# Substitutions in a minibinder against a transglycosylase SLT domain-containing protein

The target was a transglycosylase SLT domain-containing protein from the Patescibacteria group.

Target sequence: MVLASISGAQSPAQVKELPKVETSVTESSVVKKASNKEIENIMGTEEYVRQYFSDIPIMIRIAKCESTFRQLDKDGKVHRGIVNSRDVGVMQINEHYHLDQANKKDLNIYTIEGNTAYARDLYNREGTQPWSSSKPCWGKYENKELAINVK

Starting minibinder: SSPAEEVLEMVDELDEGDEEAFNRFLDFFDERDLEELEELIDDKDVFEEIYRRRRRRSGMSPEEAAEFAKRLKHMLQYVYFRKEEAQ

Co-folded model of the target and the binder:
Amino acid sequence: MVLASISGAQSPAQVKELPKVETSVTESSVVKKASNKEIENIMGTEEYVRQYFSDIPIMIRIAKCESTFRQLDKDGKVHRGIVNSRDVGVMQINEHYHLDQANKKDLNIYTIEGNTAYARDLYNREGTQPWSSSKPCWGKYENKELAINVK
Amino acid sequence: SSPAEEVLEMVDELDEGDEEAFNRFLDFFDERDLEELEELIDDKDVFEEIYRRRRRRSGMSPEEAAEFAKRLKHMLQYVYFRKEEAQ
Repeated sequence: MVLASISGAQSPAQVKELPKVETSVTESSVVKKASNKEIENIMGTEEYVRQYFSDIPIMIRIAKCESTFRQLDKDGKVHRGIVNSRDVGVMQINEHYHLDQANKKDLNIYTIEGNTAYARDLYNREGTQPWSSSKPCWGKYENKELAINVK
Repeated sequence: SSPAEEVLEMVDELDEGDEEAFNRFLDFFDERDLEELEELIDDKDVFEEIYRRRRRRSGMSPEEAAEFAKRLKHMLQYVYFRKEEAQ
């Protein structure tokens, strides 16, 4: 049985050059709807994560499952999970458990850069275990195995 | 009844190891199109109610009920992504 817990992540992001966040497009045409802007925000985060974790592809699947590639919600506040979640951002780093350590490493988990970098550090230390609660999404299971994990 | 109400009723029947109940639950979601699935998966009120109902089970701690709701959401995300790839 899984206890309440913790997911969470991190390493300093010193591994590779990263693309700058795009300001969205710009030119021309323009004026678009709020849905287009929302889509551009999500795609920017996905592109960042795919490039940052190109050397650890399972982390890309974990990001998709944990947050659907969301660092921020539509209101500009950091994305959090369901049910009183202290999990933060694109890799759902638990701030109760990890905030102090992330700050000591000078990684701001409320930004995409610090969130992914802390996640890399944590992956290097613990593998995928910090994200085990989302394993039903990113792991490969048969339906009968998922039924055993229902409690 | 609404899709959300049906989800809540099916979740109340899920017990550890009950493959038939779990398969009926997954079949319900496989029958929905991507838009319906996305609306259900993103409905935080449904998962709060799933949590509250699970908390009422004997021996279930708050942490265990929260983990159940989170794991269930992730299982539904898996169904959504699998269906999205097939389309």

All structures and changes in binding were computed, not measured.

## E19L and F47Y

E19L and F47Y were evaluated together, and the predicted effect on binding was strongly unfavorable. In the starting binder, Glu19 on helix 2 lay against target Lys144, and Phe47 on helix 4 against target Ile82. The mutant could not be placed reliably on the target. Losing a negative charge near lysine or adding a hydroxyl beside isoleucine may have been costly. The starting design was retained.

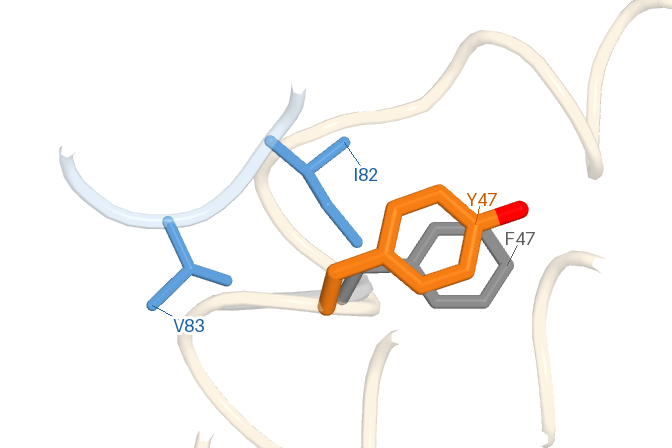
F47Y, with the old side chain in gray, the new one in orange, and target Ile82 and Val83 in blue. Only one of the repeated predictions is pictured each time, with dashes for its possible hydrogen bonds; the text goes by what most predictions agree on, which may be fewer bonds.

## L14A, E19Y and L26Q

When L14A, E19Y and L26Q were introduced, predicted binding weakened. Binder Leu14 had grazed target Val150, while Glu19 and Leu26 had rested on target Lys144 and Asn143. None of the replacements held a stable contact. The binder shifted, and its Phe22 left target Leu146, Ala147 and Val150, a loss of nonpolar packing that may explain the decline. The mutant was discarded.

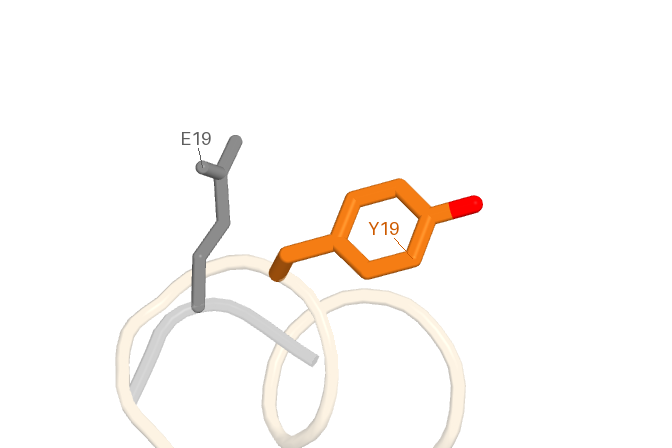
E19Y, with no target residue near enough to show.

## L14Q and M60E

Predicted binding after L14Q and M60E was greatly reduced. The binder loop residues Leu14 and Met60 had only brushed target Val150 and Lys151, and the mutant gave no dependable complex. Such slight contacts did not explain the size of the loss. Neither substitution was kept.

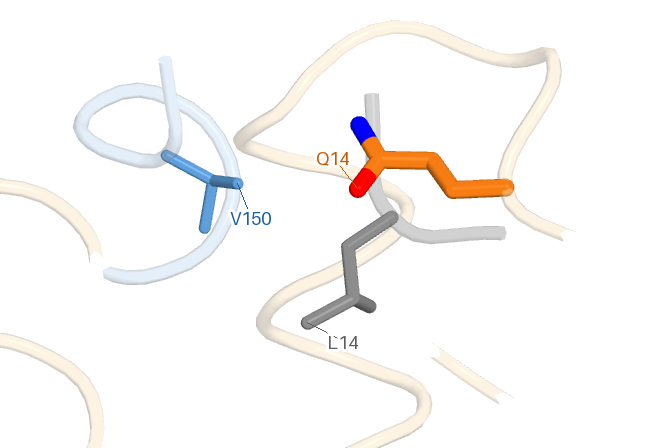
L14Q beside target Val150.

## A69L, K70L and F81H

The computed verdict on A69L, K70L and F81H was strongly unfavorable. On binder helix 5, Ala69 had skimmed target Ile82 and Val83, and Lys70 had touched Ile82 while forming a salt bridge with target Asp87. Binder Phe81 had covered target Lys64, Cys65 and Cys137. No reliable binding mode emerged. Leucine cannot form a salt bridge, which offered one plausible cause among the three changes. The starting design remained the best design so far.

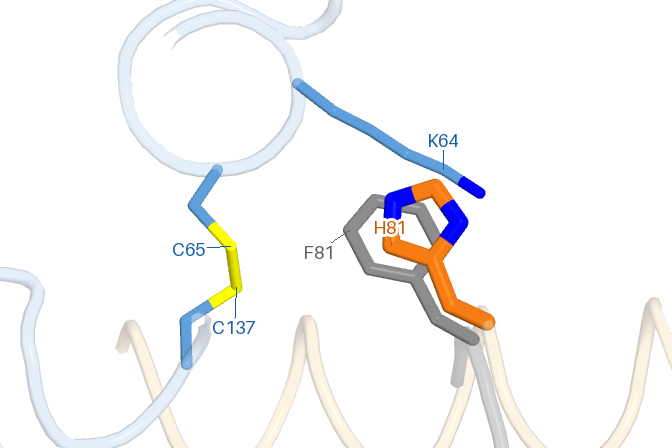
F81H with target Lys64, Cys65 and Cys137.

## K44R and K73R

With K44R and K73R introduced, predicted binding improved. Binder Lys44 had scarcely reached target Arg80 and Ile82, whereas Arg44 hydrogen-bonded to the backbone of target Gly81 and Ile82 and lay against Ile82. Binder Arg73 kept the lysine's contact with Ile82 and added target Val83. Arginine's broad guanidinium group, with its several hydrogen-bond donors, may have suited this target loop.

The binder also shifted. Its Phe47 moved from Ile82 to Val83, its Lys70 met target Ser133, and its Arg71 bonded to the backbone of target Ser132. Binder Tyr51 and Arg54 lost their contacts with target Val83 and Lys151. Both substitutions were carried forward.

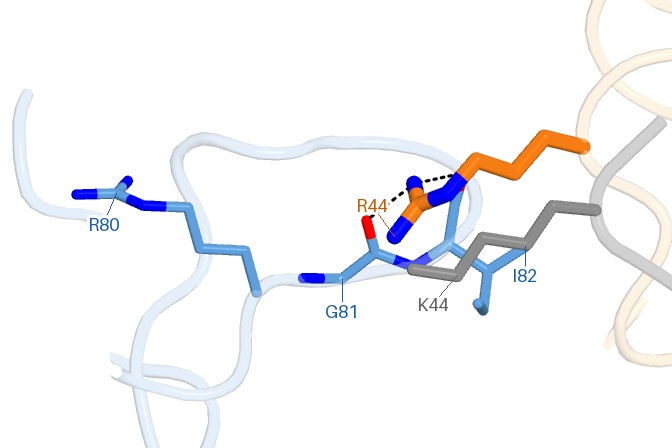
K44R with target Arg80, Gly81 and Ile82.

## E19D, M60V and R71W

Modelled binding after E19D, M60V and R71W fell far below that of the best design so far. Binder Arg71 had hydrogen-bonded to target Asn149 and the Ser132 backbone, and touched Ser133 and Pro136. Trp71 retained only Pro136, suggesting that an indole poorly replaced those polar interactions. Binder Asp19 lost target Lys144, and Val60, like methionine, only grazed target Lys151. In the shifted complex, binder Ala69 gained target Val83, but binder Arg73 lost it, and binder Glu67 lost its hydrogen bond to Ser133. The mutant was dropped.

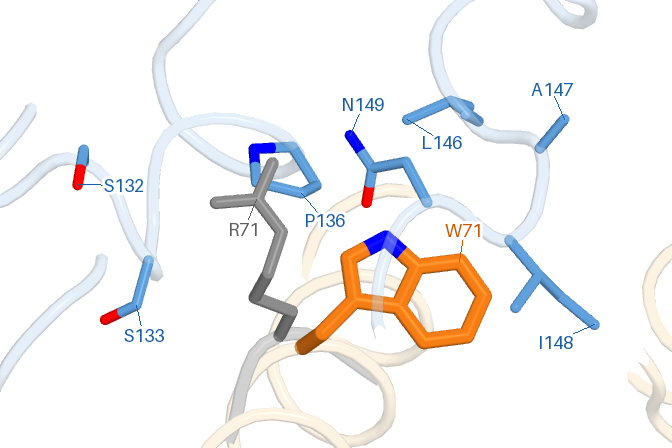
R71W among target residues including Ser132, Ser133, Pro136 and Asn149.

## R54Q, E67Y and F81Y

R54Q, E67Y and F81Y were assessed, and the prediction was strongly unfavorable. Binder Arg54 had lightly touched target Val150, Glu67 had hydrogen-bonded to target Ser133, and Phe81 had rested on target Lys64 and Cys137. The mutant had no trustworthy placement and was not kept. Either tyrosine may have been too bulky for its site.

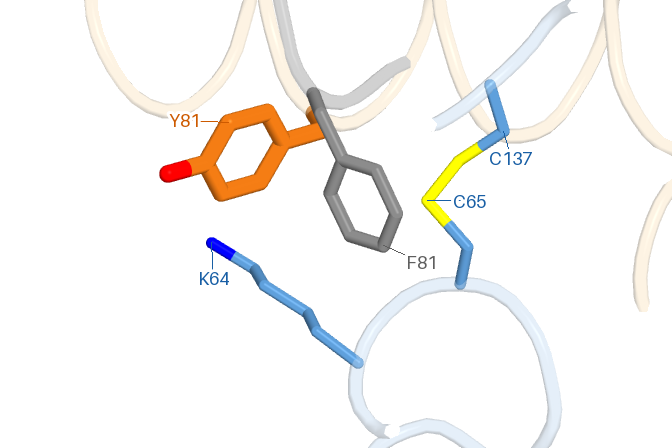
F81Y with target Lys64, Cys65 and Cys137.

## E19K and F22Y

When E19K and F22Y were introduced, expected binding weakened sharply. Binder Glu19 had contacted target Lys144, and Phe22 had sat on target Leu146, Ala147 and Val150. Repulsion between lysines and a hydroxyl on a nonpolar patch were possible causes, although no reliable complex was available to check. Both substitutions were discarded.

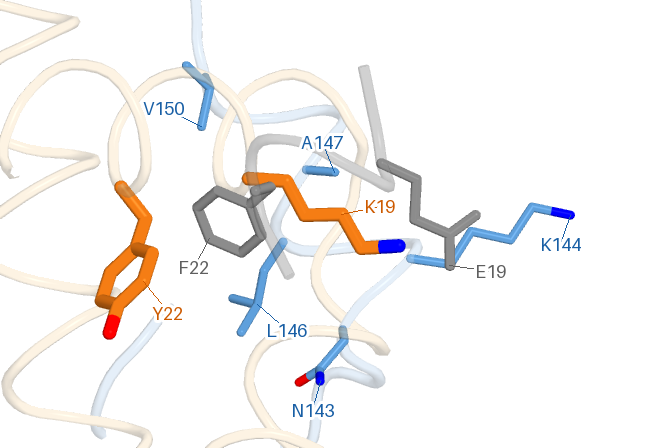
F22Y and E19K with target Asn143, Lys144, Leu146, Ala147 and Val150.

## F22I and R73P

Predicted binding after F22I and R73P was greatly reduced. Binder Phe22 had occupied the same nonpolar patch, and Arg73 had lain across target Ile82 and Val83. Proline lacks a backbone amide hydrogen and may have distorted helix 5. The mutant could not be positioned with confidence and was set aside.

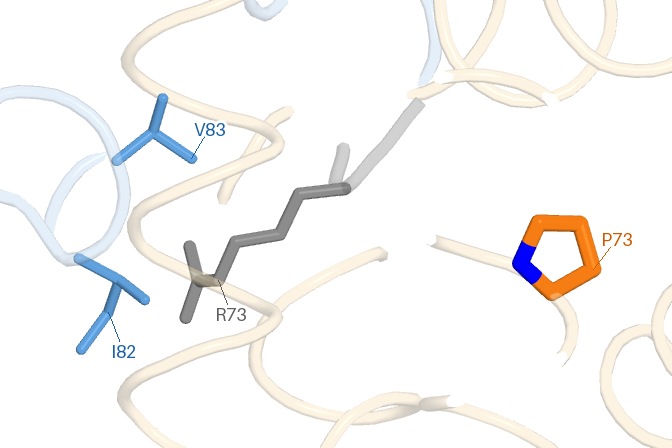
R73P with target Ile82 and Val83.

## L26T and Y78L

The computed call on L26T and Y78L was strongly unfavorable. Binder Leu26 had leaned on target Asn143, while Tyr78 had only brushed target Pro136, Cys137 and Tyr141. No dependable complex resulted. The smaller side chains may have loosened packing, but these modest contacts did not settle the cause. Neither was retained.

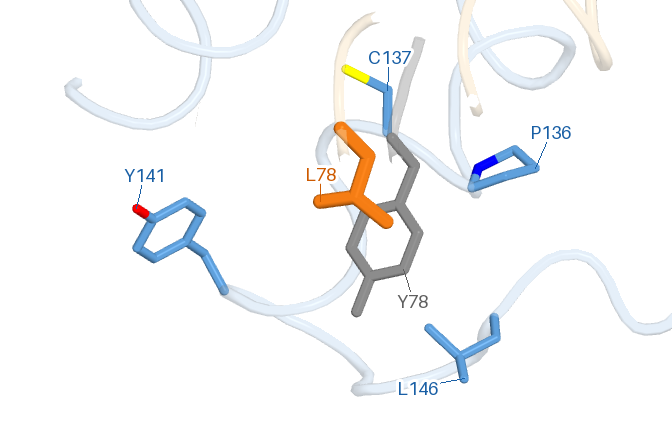
Y78L with target Pro136, Cys137, Tyr141 and Leu146.

## R73V and Q77W

Introducing R73V and Q77W weakened predicted binding severely. Binder Arg73 had spanned target Ile82 and Val83, and Gln77 had hydrogen-bonded to the backbone of target Cys65. Valine may have been too short or tryptophan too large, but the mutant's placement was too uncertain to tell. It was not carried forward.

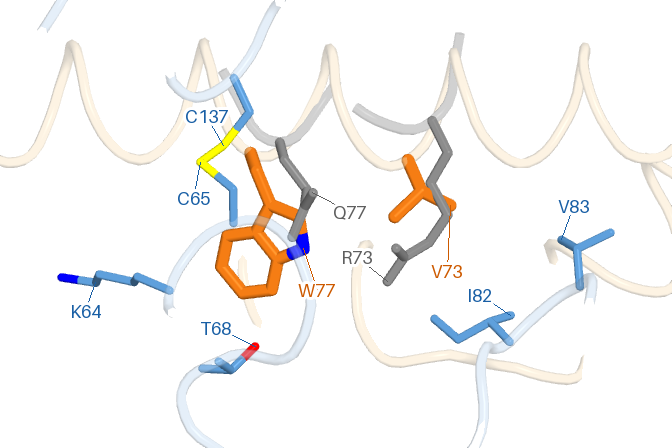
Q77W and R73V with target Lys64, Cys65, Thr68, Ile82, Val83 and Cys137.

## E19D and R73K

Modelled binding after E19D and R73K was greatly reduced. Binder Asp19 again lost target Lys144, and the restored Lys73 touched target Ile82 but not Val83. As the binder moved, its Phe47 and Tyr51 returned to their starting contacts and its Asp42 paired with target Arg70, but its Glu67 and Lys70 lost a hydrogen bond and a packing contact with target Ser133. The result was consistent with a preference for Arg73, although E19D could equally have been responsible. The K44R/K73R mutant remained the best design so far.

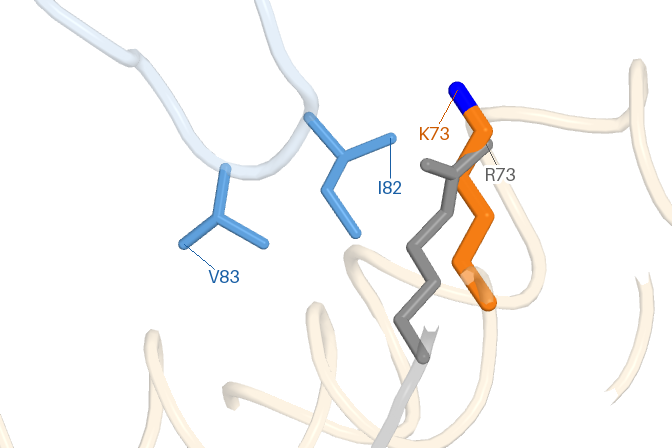
R73K with target Ile82 and Val83.

## M75S and F81I

M75S and F81I were evaluated, and the predicted effect on binding was favorable. Binder Met75 had rested on target Pro136 and Asn149, whereas Ser75 only grazed Pro136. Binder Ile81 contacted target Lys64 and Cys65, where phenylalanine had contacted Lys64 and Cys137.

The smaller side chains may have let helix 5 settle differently. In the shifted complex, binder Asp42 formed a salt bridge with target Arg70, and binder Gln77 moved its hydrogen bond from Cys65 to target Thr68. Binder Arg73 left target Val83 and approached the like-charged Arg70, a possible cost. Both substitutions were carried forward.

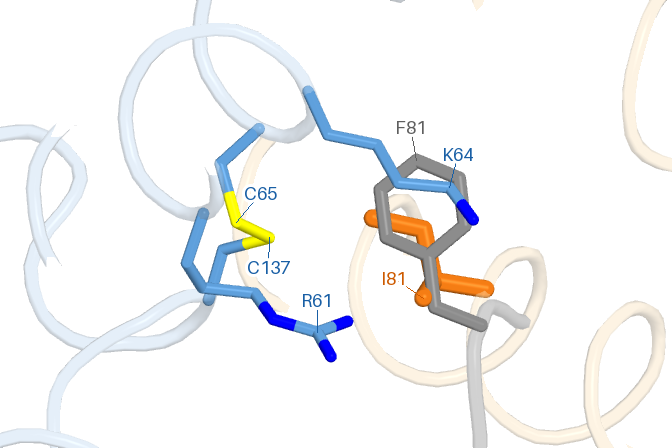
F81I with target Arg61, Lys64, Cys65 and Cys137.

## F22M, H74F and Q77I

When F22M, H74F and Q77I were introduced, predicted binding improved. Binder His74 had lain against target Ser134 alone, whereas Phe74 also reached Cys65, Glu66, Ser133 and Cys137. Binder Ile77 kept Cys137 but gave up glutamine's contact with Cys65 and its hydrogen bond to target Thr68. Binder Phe22 by then had no lasting target contact, and Met22 made none. Broader packing by the phenyl ring was a plausible source of the gain, though it was not tested alone. All three substitutions were kept.

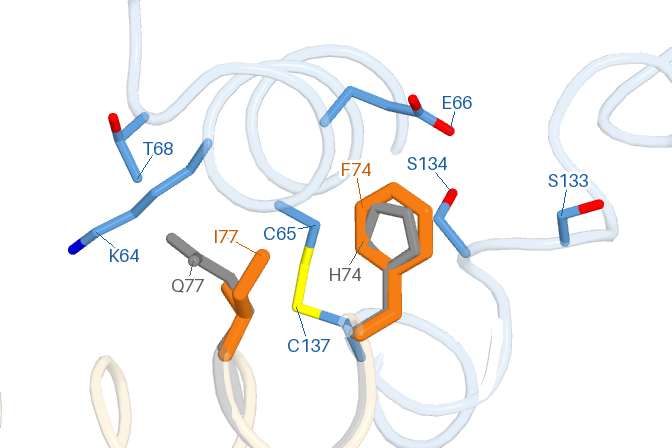
H74F and Q77I with target Lys64, Cys65, Glu66, Thr68, Ser133, Ser134 and Cys137.

## R57K and R82D

Predicted binding after R57K and R82D was reduced. Neither binder position, 57 in a loop or 82 on helix 5, held a stable target contact before or after, so the contacts offered no explanation. The mutant was dropped.

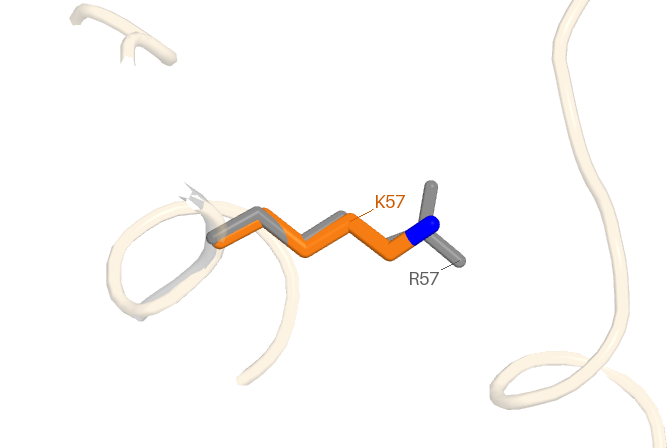
R57K, with no target residue near enough to show.

## A4P and L14V

The computed verdict on A4P and L14V was unfavorable. Neither binder position, 4 on helix 1 or 14 in a loop, engaged the target in either design. Elsewhere, binder Tyr78 gained target Tyr141 but lost its hydrogen bond to target Lys140. Binder Arg44 lost its bond to the target Arg80 backbone, and binder Glu85 its salt bridge with target Lys64. This suggested an indirect effect through the binder's fold. Neither substitution was kept.

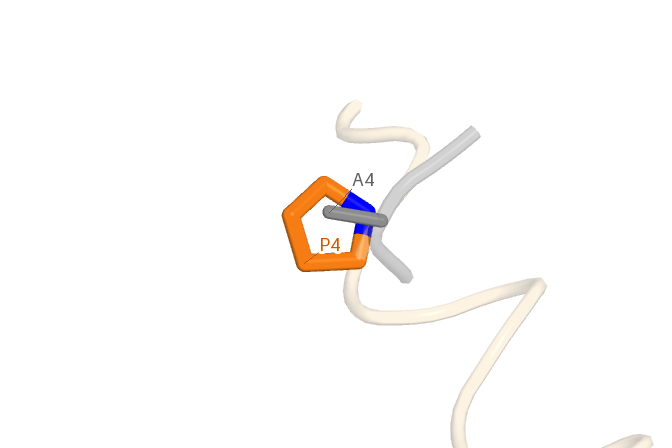
A4P, with no target residue close enough to draw.

## E5Q and Y51K

With E5Q and Y51K introduced, predicted binding weakened sharply. Binder Glu5 on helix 1 and Tyr51 on helix 4 had no persistent target contacts in the best design so far, and the mutant gave no reliable complex. The interface did not explain the loss, and the mutant was discarded.

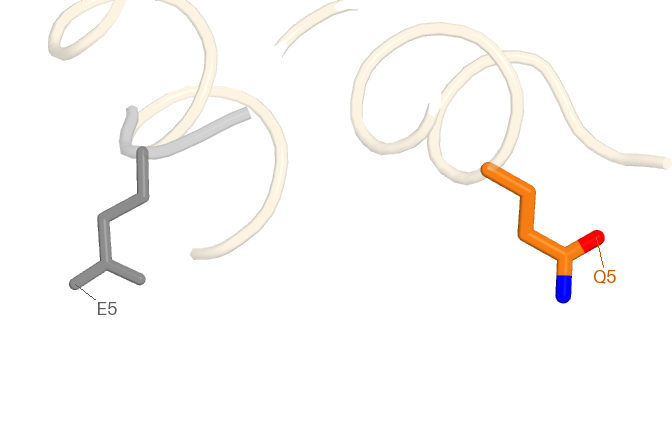
E5Q, with no target residue near enough to show.

## Final design and target preferences

The best design overall carried F22M, K44R, K73R, H74F, M75S, Q77I and F81I. It was predicted to bind far better than the starting design, and its interface was modelled with confidence.

Final sequence: SSPAEEVLEMVDELDEGDEEAMNRFLDFFDERDLEELEELIDDRDVFEEIYRRRRRRSGMSPEEAAEFAKRLRFSLIYVYIRKEEAQ

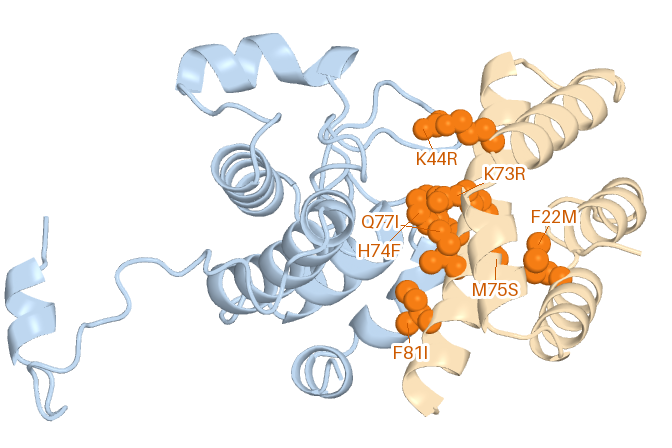
The final complex, with the target in pale blue, the binder in pale orange and the substituted side chains as orange spheres.

The predictions favored an interface built mainly on binder helix 5, with a nonpolar center. An aromatic ring at 74 and branched aliphatic side chains at 77 and 81 covered the area around target Cys65 and Cys137, while binder Tyr78 touched Cys137 and hydrogen-bonded to target Lys140. At the target's Arg80–Val83 loop, they favored a long hydrogen-bond donor, binder Arg44, with packing from binder Phe47, Lys70 and Arg73.

Polar partners surrounded this center. Binder Glu67 and Arg71 hydrogen-bonded to target Ser133 and Ser132, and binder Lys70 paired with target Asp87. Acidic side chains at binder positions 42, 84 and 85 met the target's basic Arg70, Lys64 and Arg61.

The predictions disfavored mutants that removed the charges at binder positions 67, 70 or 71, replaced Arg73 or Glu19, put proline in a helix, or placed tryptophan at 77, leucine at 78, or histidine or tyrosine at 81. Positions away from the target were not reliably free to change. Because every mutant combined substitutions, each single-position preference remained an inference.